Substitutions in a nanobody against a Microvirus nonstructural protein

The target is a nonstructural protein from Microvirus sp., possibly a single domain of it.

Target sequence: MKKLYAIIDTASTLIIGGVHVFAHDAAAIRFFGDLVGDPQTMMGRHPNDHNLLALASLDEETGELLTDGCPSVVVTGAALKASQQQAQEQAERSNG

Starting nanobody, numbered sequentially: EVQLVESGGGLVQAGGSLRLSCVASGITLGNAFLAWYRQPPGNERDWVATIVAENTSYADSVKGRFTVSRDNAKNTLYLQMNSLEPEDTATYYCWDYYFDIWGQGTLVTVSS

Here is the predicted structure of the unmutated complex.
């Protein structure tokens, strides 16, 4: 069983960058967090305007897509950015 | 140095509850990206729950039974485990994404 995820631009309400498949939320959150931490991406430059959504589950044996209803927010770009900024500040104080 | 130390594990009967703690030192948890994982005896490590600032996410097997939270005044991450089942028997670890550090683990044994 795999899950499908997308990144939504909350200002436009459009999904960007396609659909991503991961085994569970933790893998998807790590993927999105790496994008938020990368200043060369839209998510890194505008984290407050992007959220990670869970869309559906994929049964890999049957090929069926299963949904529980509307897409749900797994984590916000704002939350990930706040976490990363805090960690960067702490790392800088420890090294300085 | 940054360290995470789990505690609160033990032996509990099926249907019981435990609260695990993960105390951080060398960092302030605040908005940290933290997770709980568990490793059942003889098996691979499985994801349990994640917290990033105010956002939480749970593995399907624990949703509705486990709650992750943090207490910034005590610099501690918690895992409240209710309605425990023998399949929840494992060593439980906390993990910090940004620093990529793990605690040493705390053993939970759920008996029938």
């Amino acid at each position: 069983m795999k899950k499908l995820y997308a990144i939504i631009d909350t200002a436009s309400t459009l999904i960007i960058g396609g659909v991503h498949v991961f085994a569970h939320d933790a893998a998807a959150i790590r993927f999105f967090g790496d994008l938020v931490g990368d200043p060369q991406t839209m998510m890194g430059r505008h984290p407050n305007d992007h959220n990670l959504l869970a869309l559906a589950s994929l049964d890999e044996e049957t090929g069926e897509l299963l949904t529980d209803g509307c897409p749900s927010v797994v984590v916000t770009g704002a939350a990930l950015k706040a976490s990363q900024q805090q960690a960067q500040e702490q790392a800088e104080r420890s090294n300085g | 140095e940054v360290q995470l130390v789990e505690s609160g594990g033990g032996l509990v009967q099926a249907g019981g509850s435990l609260r695990l703690s993960c105390v951080a030192s060398g960092i302030t948890l605040g908005n940290a990206f933290l997770a709980w994982y568990r490793q059942p005896p003889g098996n691979e490590r499985d994801w349990v729950a994640t917290i990033v600032a105010e956002n939480t996410s749970y593995a399907d097997s624990v949703k509705g039974r486990f709650t992750v939270s943090r207490d910034n005044a005590k610099n501690t991450l918690y895992l409240q485990m209710n309605s425990l089942e023998p399949e929840d028997t494992a060593t439980y670890y906390c993990w910090d994404y940004y620093f990529d550090i793990w605690g040493q683990g705390t053993l939970v044994t759920v008996s029938s």

All structures and outcomes here are computed predictions, with no experimental check.

The first design combines F33Y, A53W and N55L. The binder's Phe33 packs against the target's Ile29 and Leu80, while Ala53 meets target Ala79 and Asn55 hydrogen-bonds to target Thr76. With these substitutions, the binder is expected to bind far less tightly. No reliable pose emerges; added bulk and the loss of a polar amide are both plausible causes.

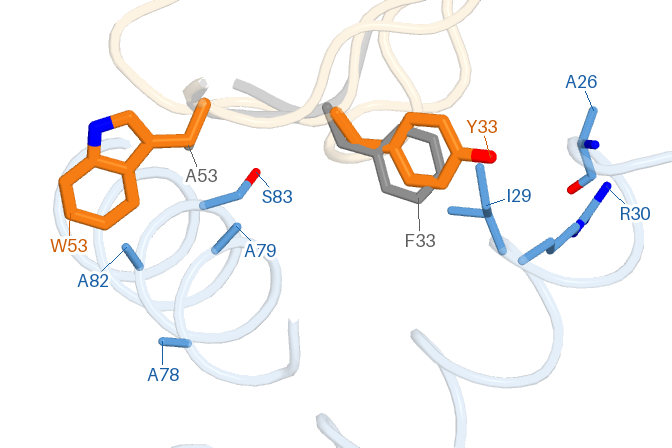
F33Y and A53W overlaid on the earlier pose near target Ile29 and Ala79, with old side chains gray, new ones orange and target residues blue. Here and below, any dashes link polar atoms that lie close in one sampled model; only those that persist from model to model count as bonds in the text.

Next come T28R, N55S and Y98N. Thr28 bonds through its backbone to the target's Gln86 and Gln90, Asn55 holds target Thr76, and Tyr98 lies against target Ala87 and Gln88. If tested, this design should come out about level with the running best, still the starting nanobody. Arg28 keeps the backbone bonds and Asn98 bonds to target Ser83, but Ser55 releases Thr76, so gains and losses may cancel.

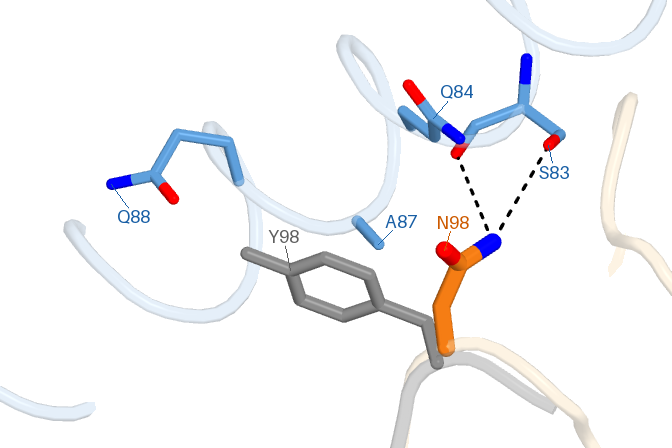
Y98N beside target Ser83, Gln84, Ala87 and Gln88.

V52M, N55S and S57K all alter CDR2, where Val52 packs on the target's Val75, Ala79 and Leu80, and Asn55 and Ser57 bond to its Thr76 and Asp25. The model suggests that affinity ends up much lower. The binder cannot be placed reliably. Since the preceding design tolerates Ser55, the longer methionine and lysine are likelier culprits.

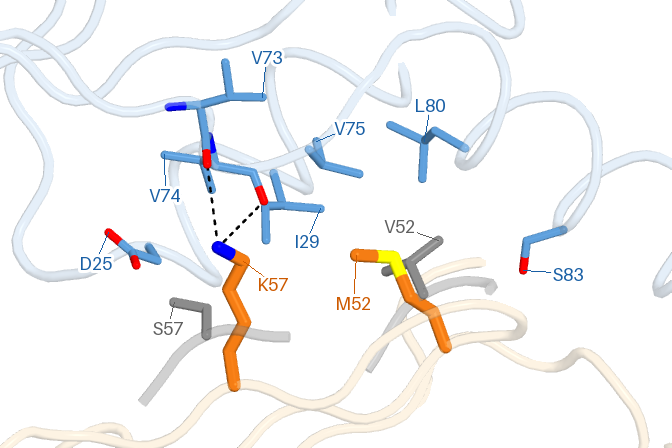
V52M and S57K near target Asp25, Val75 and Leu80.

I27N and Y97F change Ile27, which rests on the target's Gln90, and Tyr97, which packs on its Arg30 and hydrogen-bonds to its Asp34. Should they be made, recognition is predicted to deteriorate sharply. There is no dependable pose to inspect, but phenylalanine lacks the hydroxyl to bond with that carboxylate.

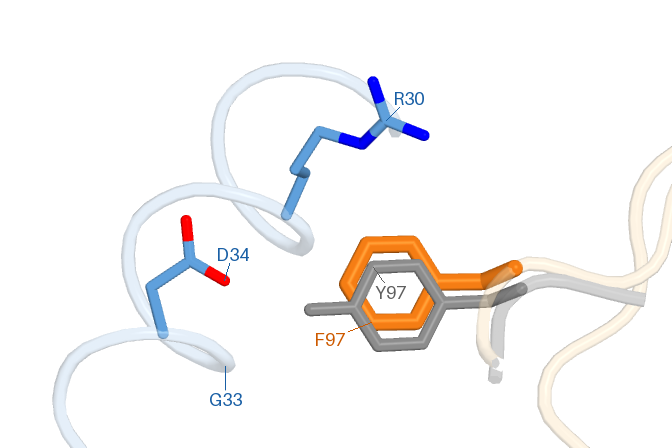
Y97F beside target Arg30, Gly33 and Asp34.

T28E, A53V and N55Q revisit the binder's contacts with target Gln86 and Gln90, Ala79, and Thr76, respectively. With them, the binder is expected to bind more tightly, and this becomes the running best. Glu28 keeps the backbone bonds, Val53 offers Ala79 more nonpolar surface, and Gln55 packs on Thr76 while preserving the hydrogen bonds. A snugger CDR2 may explain the gain.

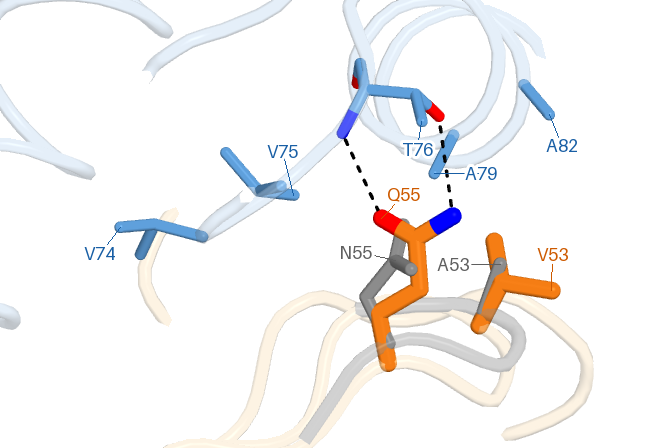
N55Q and A53V near target Val75, Thr76 and Ala79.

The next design adds G30H, A32G and Y98N. Gly30 and Ala32 only graze the target's helix around Gln86, and Tyr98 lies on its Ala87 and Gln88. If tested, it should come out ahead of the running best, and it is carried forward. His30 packs on and bonds to target Gln86, Asn98 bonds to target Ser83, and Glu28 gains a salt bridge to target Arg93. These apparently outweigh the backbone bonds lost by binder Asn31 and Phe33.

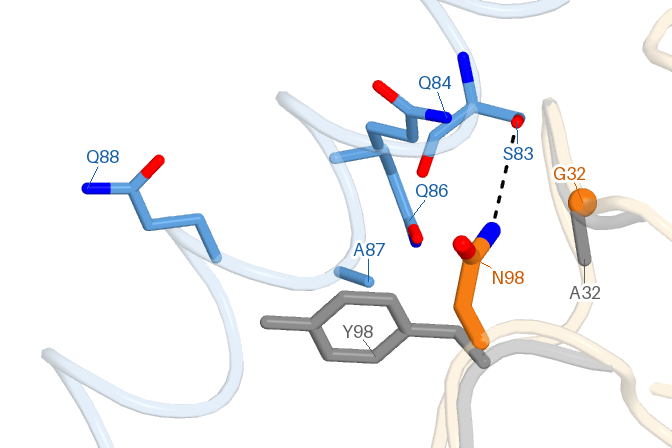
Y98N and A32G near target Ser83, Gln84, Gln86 and Ala87.

G32L, V53T and Y97F replace a glycine just brushing target Ser83, the valine on target Ala79, and the tyrosine holding target Asp34. The model suggests that they leave affinity far lower than before. Leu32 reaches the target's Gln86 and Ala87, and Thr53 stays on Ala79, but Phe97 loses Asp34 and nearly leaves target Arg30, probably a costly trade.

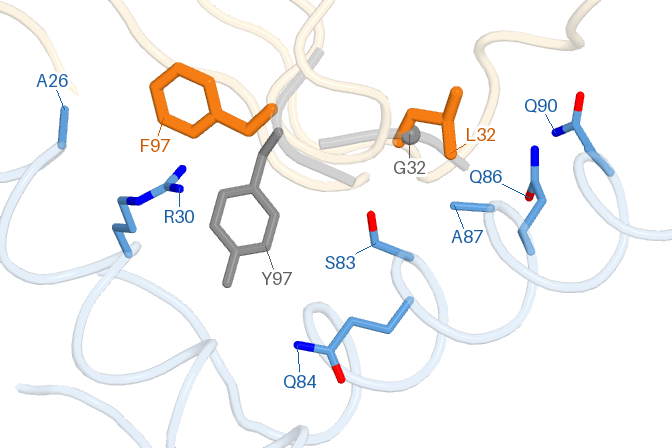
Y97F and G32L near target Arg30, Gln86 and Ala87.

H30N, V52M and S57Y alter the binder's contacts with target Gln86, the hydrophobic patch around Val75, and Asp25, respectively. Should they be made, recognition is predicted to deteriorate greatly. Asn30 still bonds to Gln86 and Tyr57 reaches target Val74, yet Met52 loses Val75 and the Glu28 salt bridge disappears. The larger CDR2 side chains may unseat the binder.

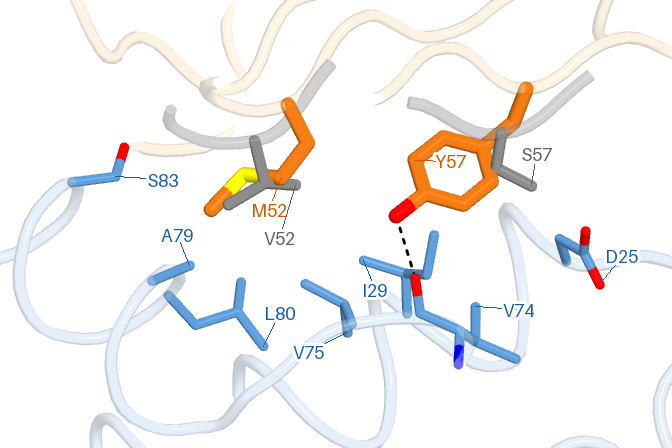
V52M and S57Y near target Asp25, Val74, Val75 and Leu80.

E28T, G32A and Q55N restore starting residues where Glu28 pairs with target Arg93, Gly32 skims target Ser83, and Gln55 grips target Thr76. With these reversions, the binder is expected to bind less tightly. Thr28 cannot form the salt bridge, and Asn55 keeps its bond to the Thr76 backbone but not the side chain, suggesting that charge and reach matter.

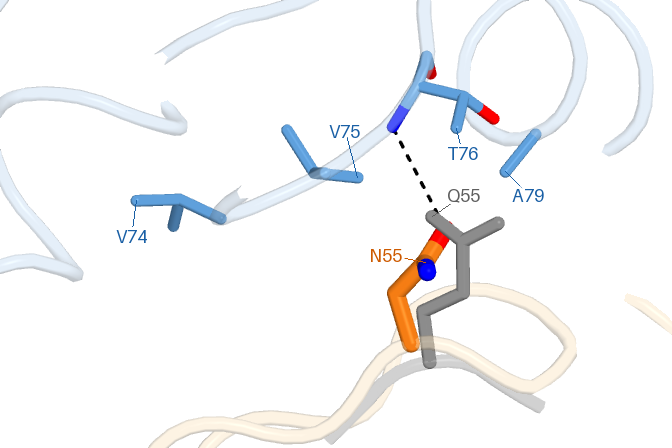
Q55N beside target Val75 and Thr76.

G32L returns alongside F99Y, replacing the glycine near target Ser83 and a phenylalanine packed on target Ala87 and Gln90. If tested, the pair should come out behind the running best. Leu32 again finds packing, but Tyr99 makes only glancing contact and Asn98 loses its bond to the Ser83 backbone. Extra bulk may displace CDR3 from the helix.

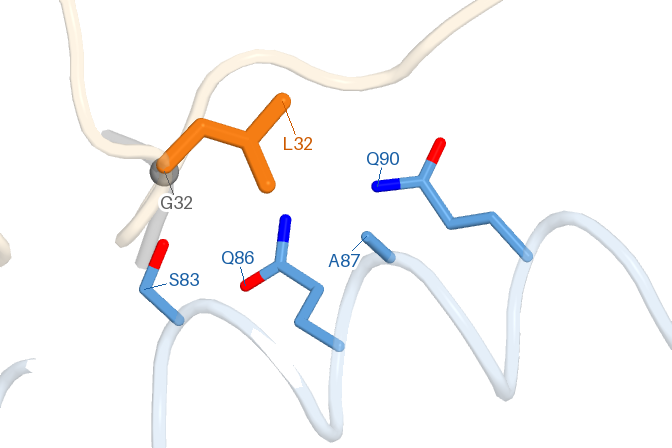
G32L beside target Ser83, Gln86 and Ala87.

N31H and Y97S change Asn31, which leans on target Gln86, and Tyr97, on target Arg30 and Asp34. The model suggests that they leave affinity lower. His31 keeps Gln86 and adds a backbone bond to target Ser83, so the likelier cause is Ser97, apparently too short to reach Asp34.

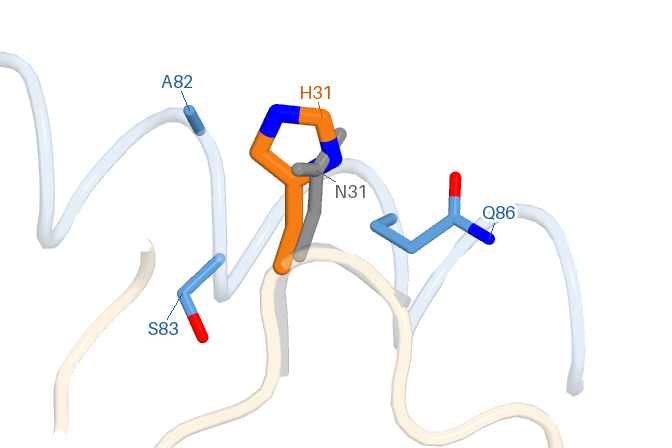
N31H beside target Ala82, Ser83 and Gln86.

N31D and T56L alter that same neighbor of target Gln86 and a threonine with no consistent target contact. Should they be made, recognition is predicted to improve, giving a new running best. Asp31 still packs on Gln86 and Leu56 finds no steady partner, so the contacts do not explain the gain.

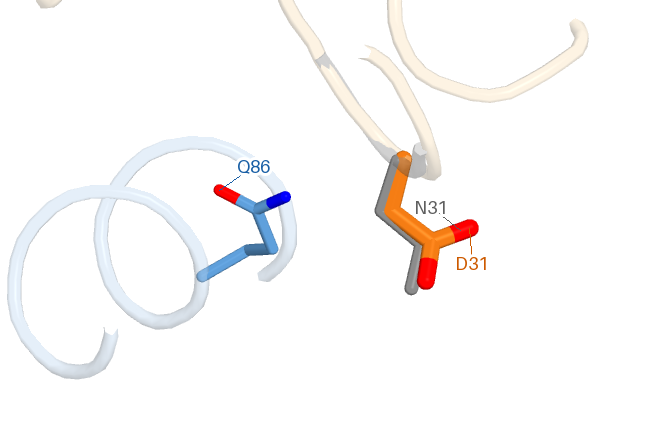
N31D beside target Gln86.

S57K, Y97V and F99M follow. Ser57 now only grazes the target around Asp25, Tyr97 holds its Arg30 and Asp34, and Phe99 covers its Ala87 and Gln90. With these substitutions, the binder is expected to bind less tightly. Lys57 bonds to the backbone of target Val73, but Val97 loses its contacts, Met99 keeps only Ala87, and the Glu28 salt bridge goes. Both aromatic rings may be missed.

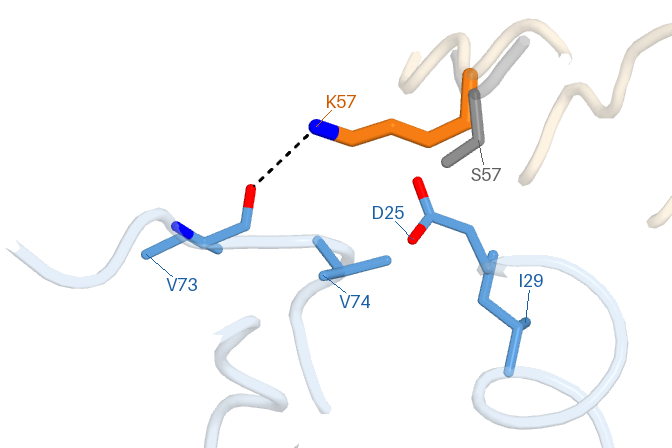
S57K near target Asp25, Val73 and Val74.

E28T and V53D replace the partners of target Arg93 and Ala79. If tested, this design should come out far behind the running best. The salt bridge vanishes, and binder His30 and Asp31 stop packing on target Gln86. Asp53 still touches Ala79, but a carboxylate against a methyl group is probably unfavorable.

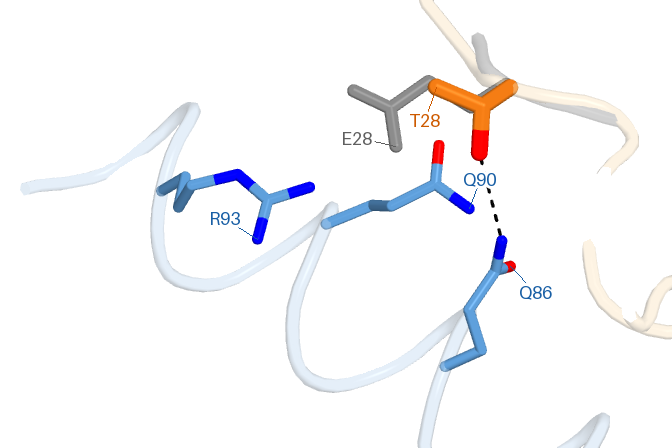
E28T beside target Gln86, Gln90 and Arg93.

Q55H, Y97S and N98L replace residues that hydrogen-bond to the target's Thr76, Asp34 and Ser83, respectively. The model suggests that they leave affinity much lower. No trustworthy pose results, perhaps because several polar anchors are disturbed at once.

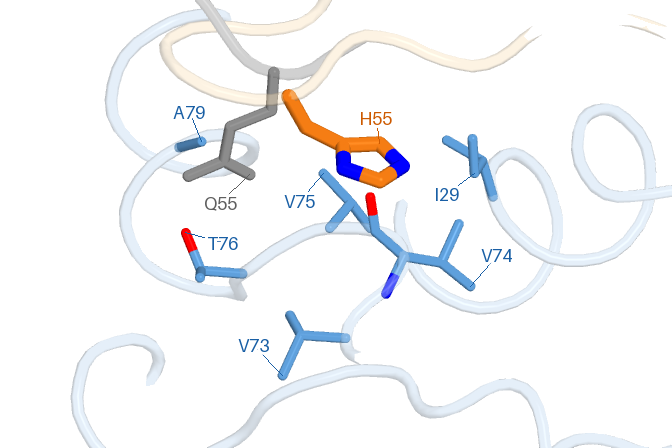
Q55H overlaid on the earlier pose near target Val75 and Thr76.

H30M, D31E and G32F rewrite part of CDR1, where His30 and Asp31 pack on target Gln86 and Gly32 passes close to target Ser83. Should they be made, recognition is predicted to deteriorate severely. The pose is uncertain, though a phenyl ring in place of glycine could crowd the helix or distort the loop.

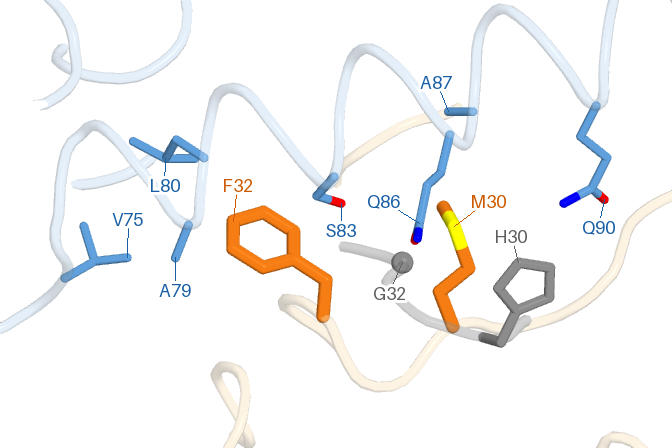
G32F and H30M near target Ser83, Gln86 and Ala87.

The best design overall carries T28E, G30H, N31D, A32G, A53V, N55Q, T56L and Y98N. It is predicted to bind far better than the starting nanobody, through a confidently modelled interface.

Final sequence: EVQLVESGGGLVQAGGSLRLSCVASGIELHDGFLAWYRQPPGNERDWVATIVVEQLSYADSVKGRFTVSRDNAKNTLYLQMNSLEPEDTATYYCWDYNFDIWGQGTLVTVSS

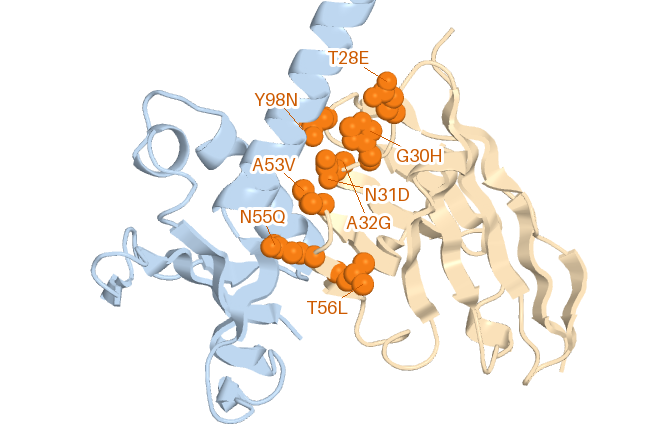
The final complex, with the target pale blue, the binder pale orange and the substituted side chains as orange spheres.

Along the target's helix from Ser83 to Arg93, the predictions favor mostly polar partners: Glu28 for Arg93, His30 and Asp31 against Gln86, and Asn98 for Ser83, with Phe99 covering Ala87 and Gln90. On the target's Ile29, Val75, Ala79 and Leu80, they favor nonpolar packing from Phe33 and the compact Val52 and Val53, with Gln55 reaching target Thr76. Tyr97 supplies a ring for target Arg30 and a hydroxyl for Asp34, while framework Trp47 lies against target His24 to Ala26.

The predictions argue against replacing binder Tyr97, enlarging Gly32, Val52 or Ser57, and putting a polar or very large residue at position 53. Because substitutions always come in groups, each of these preferences remains an inference.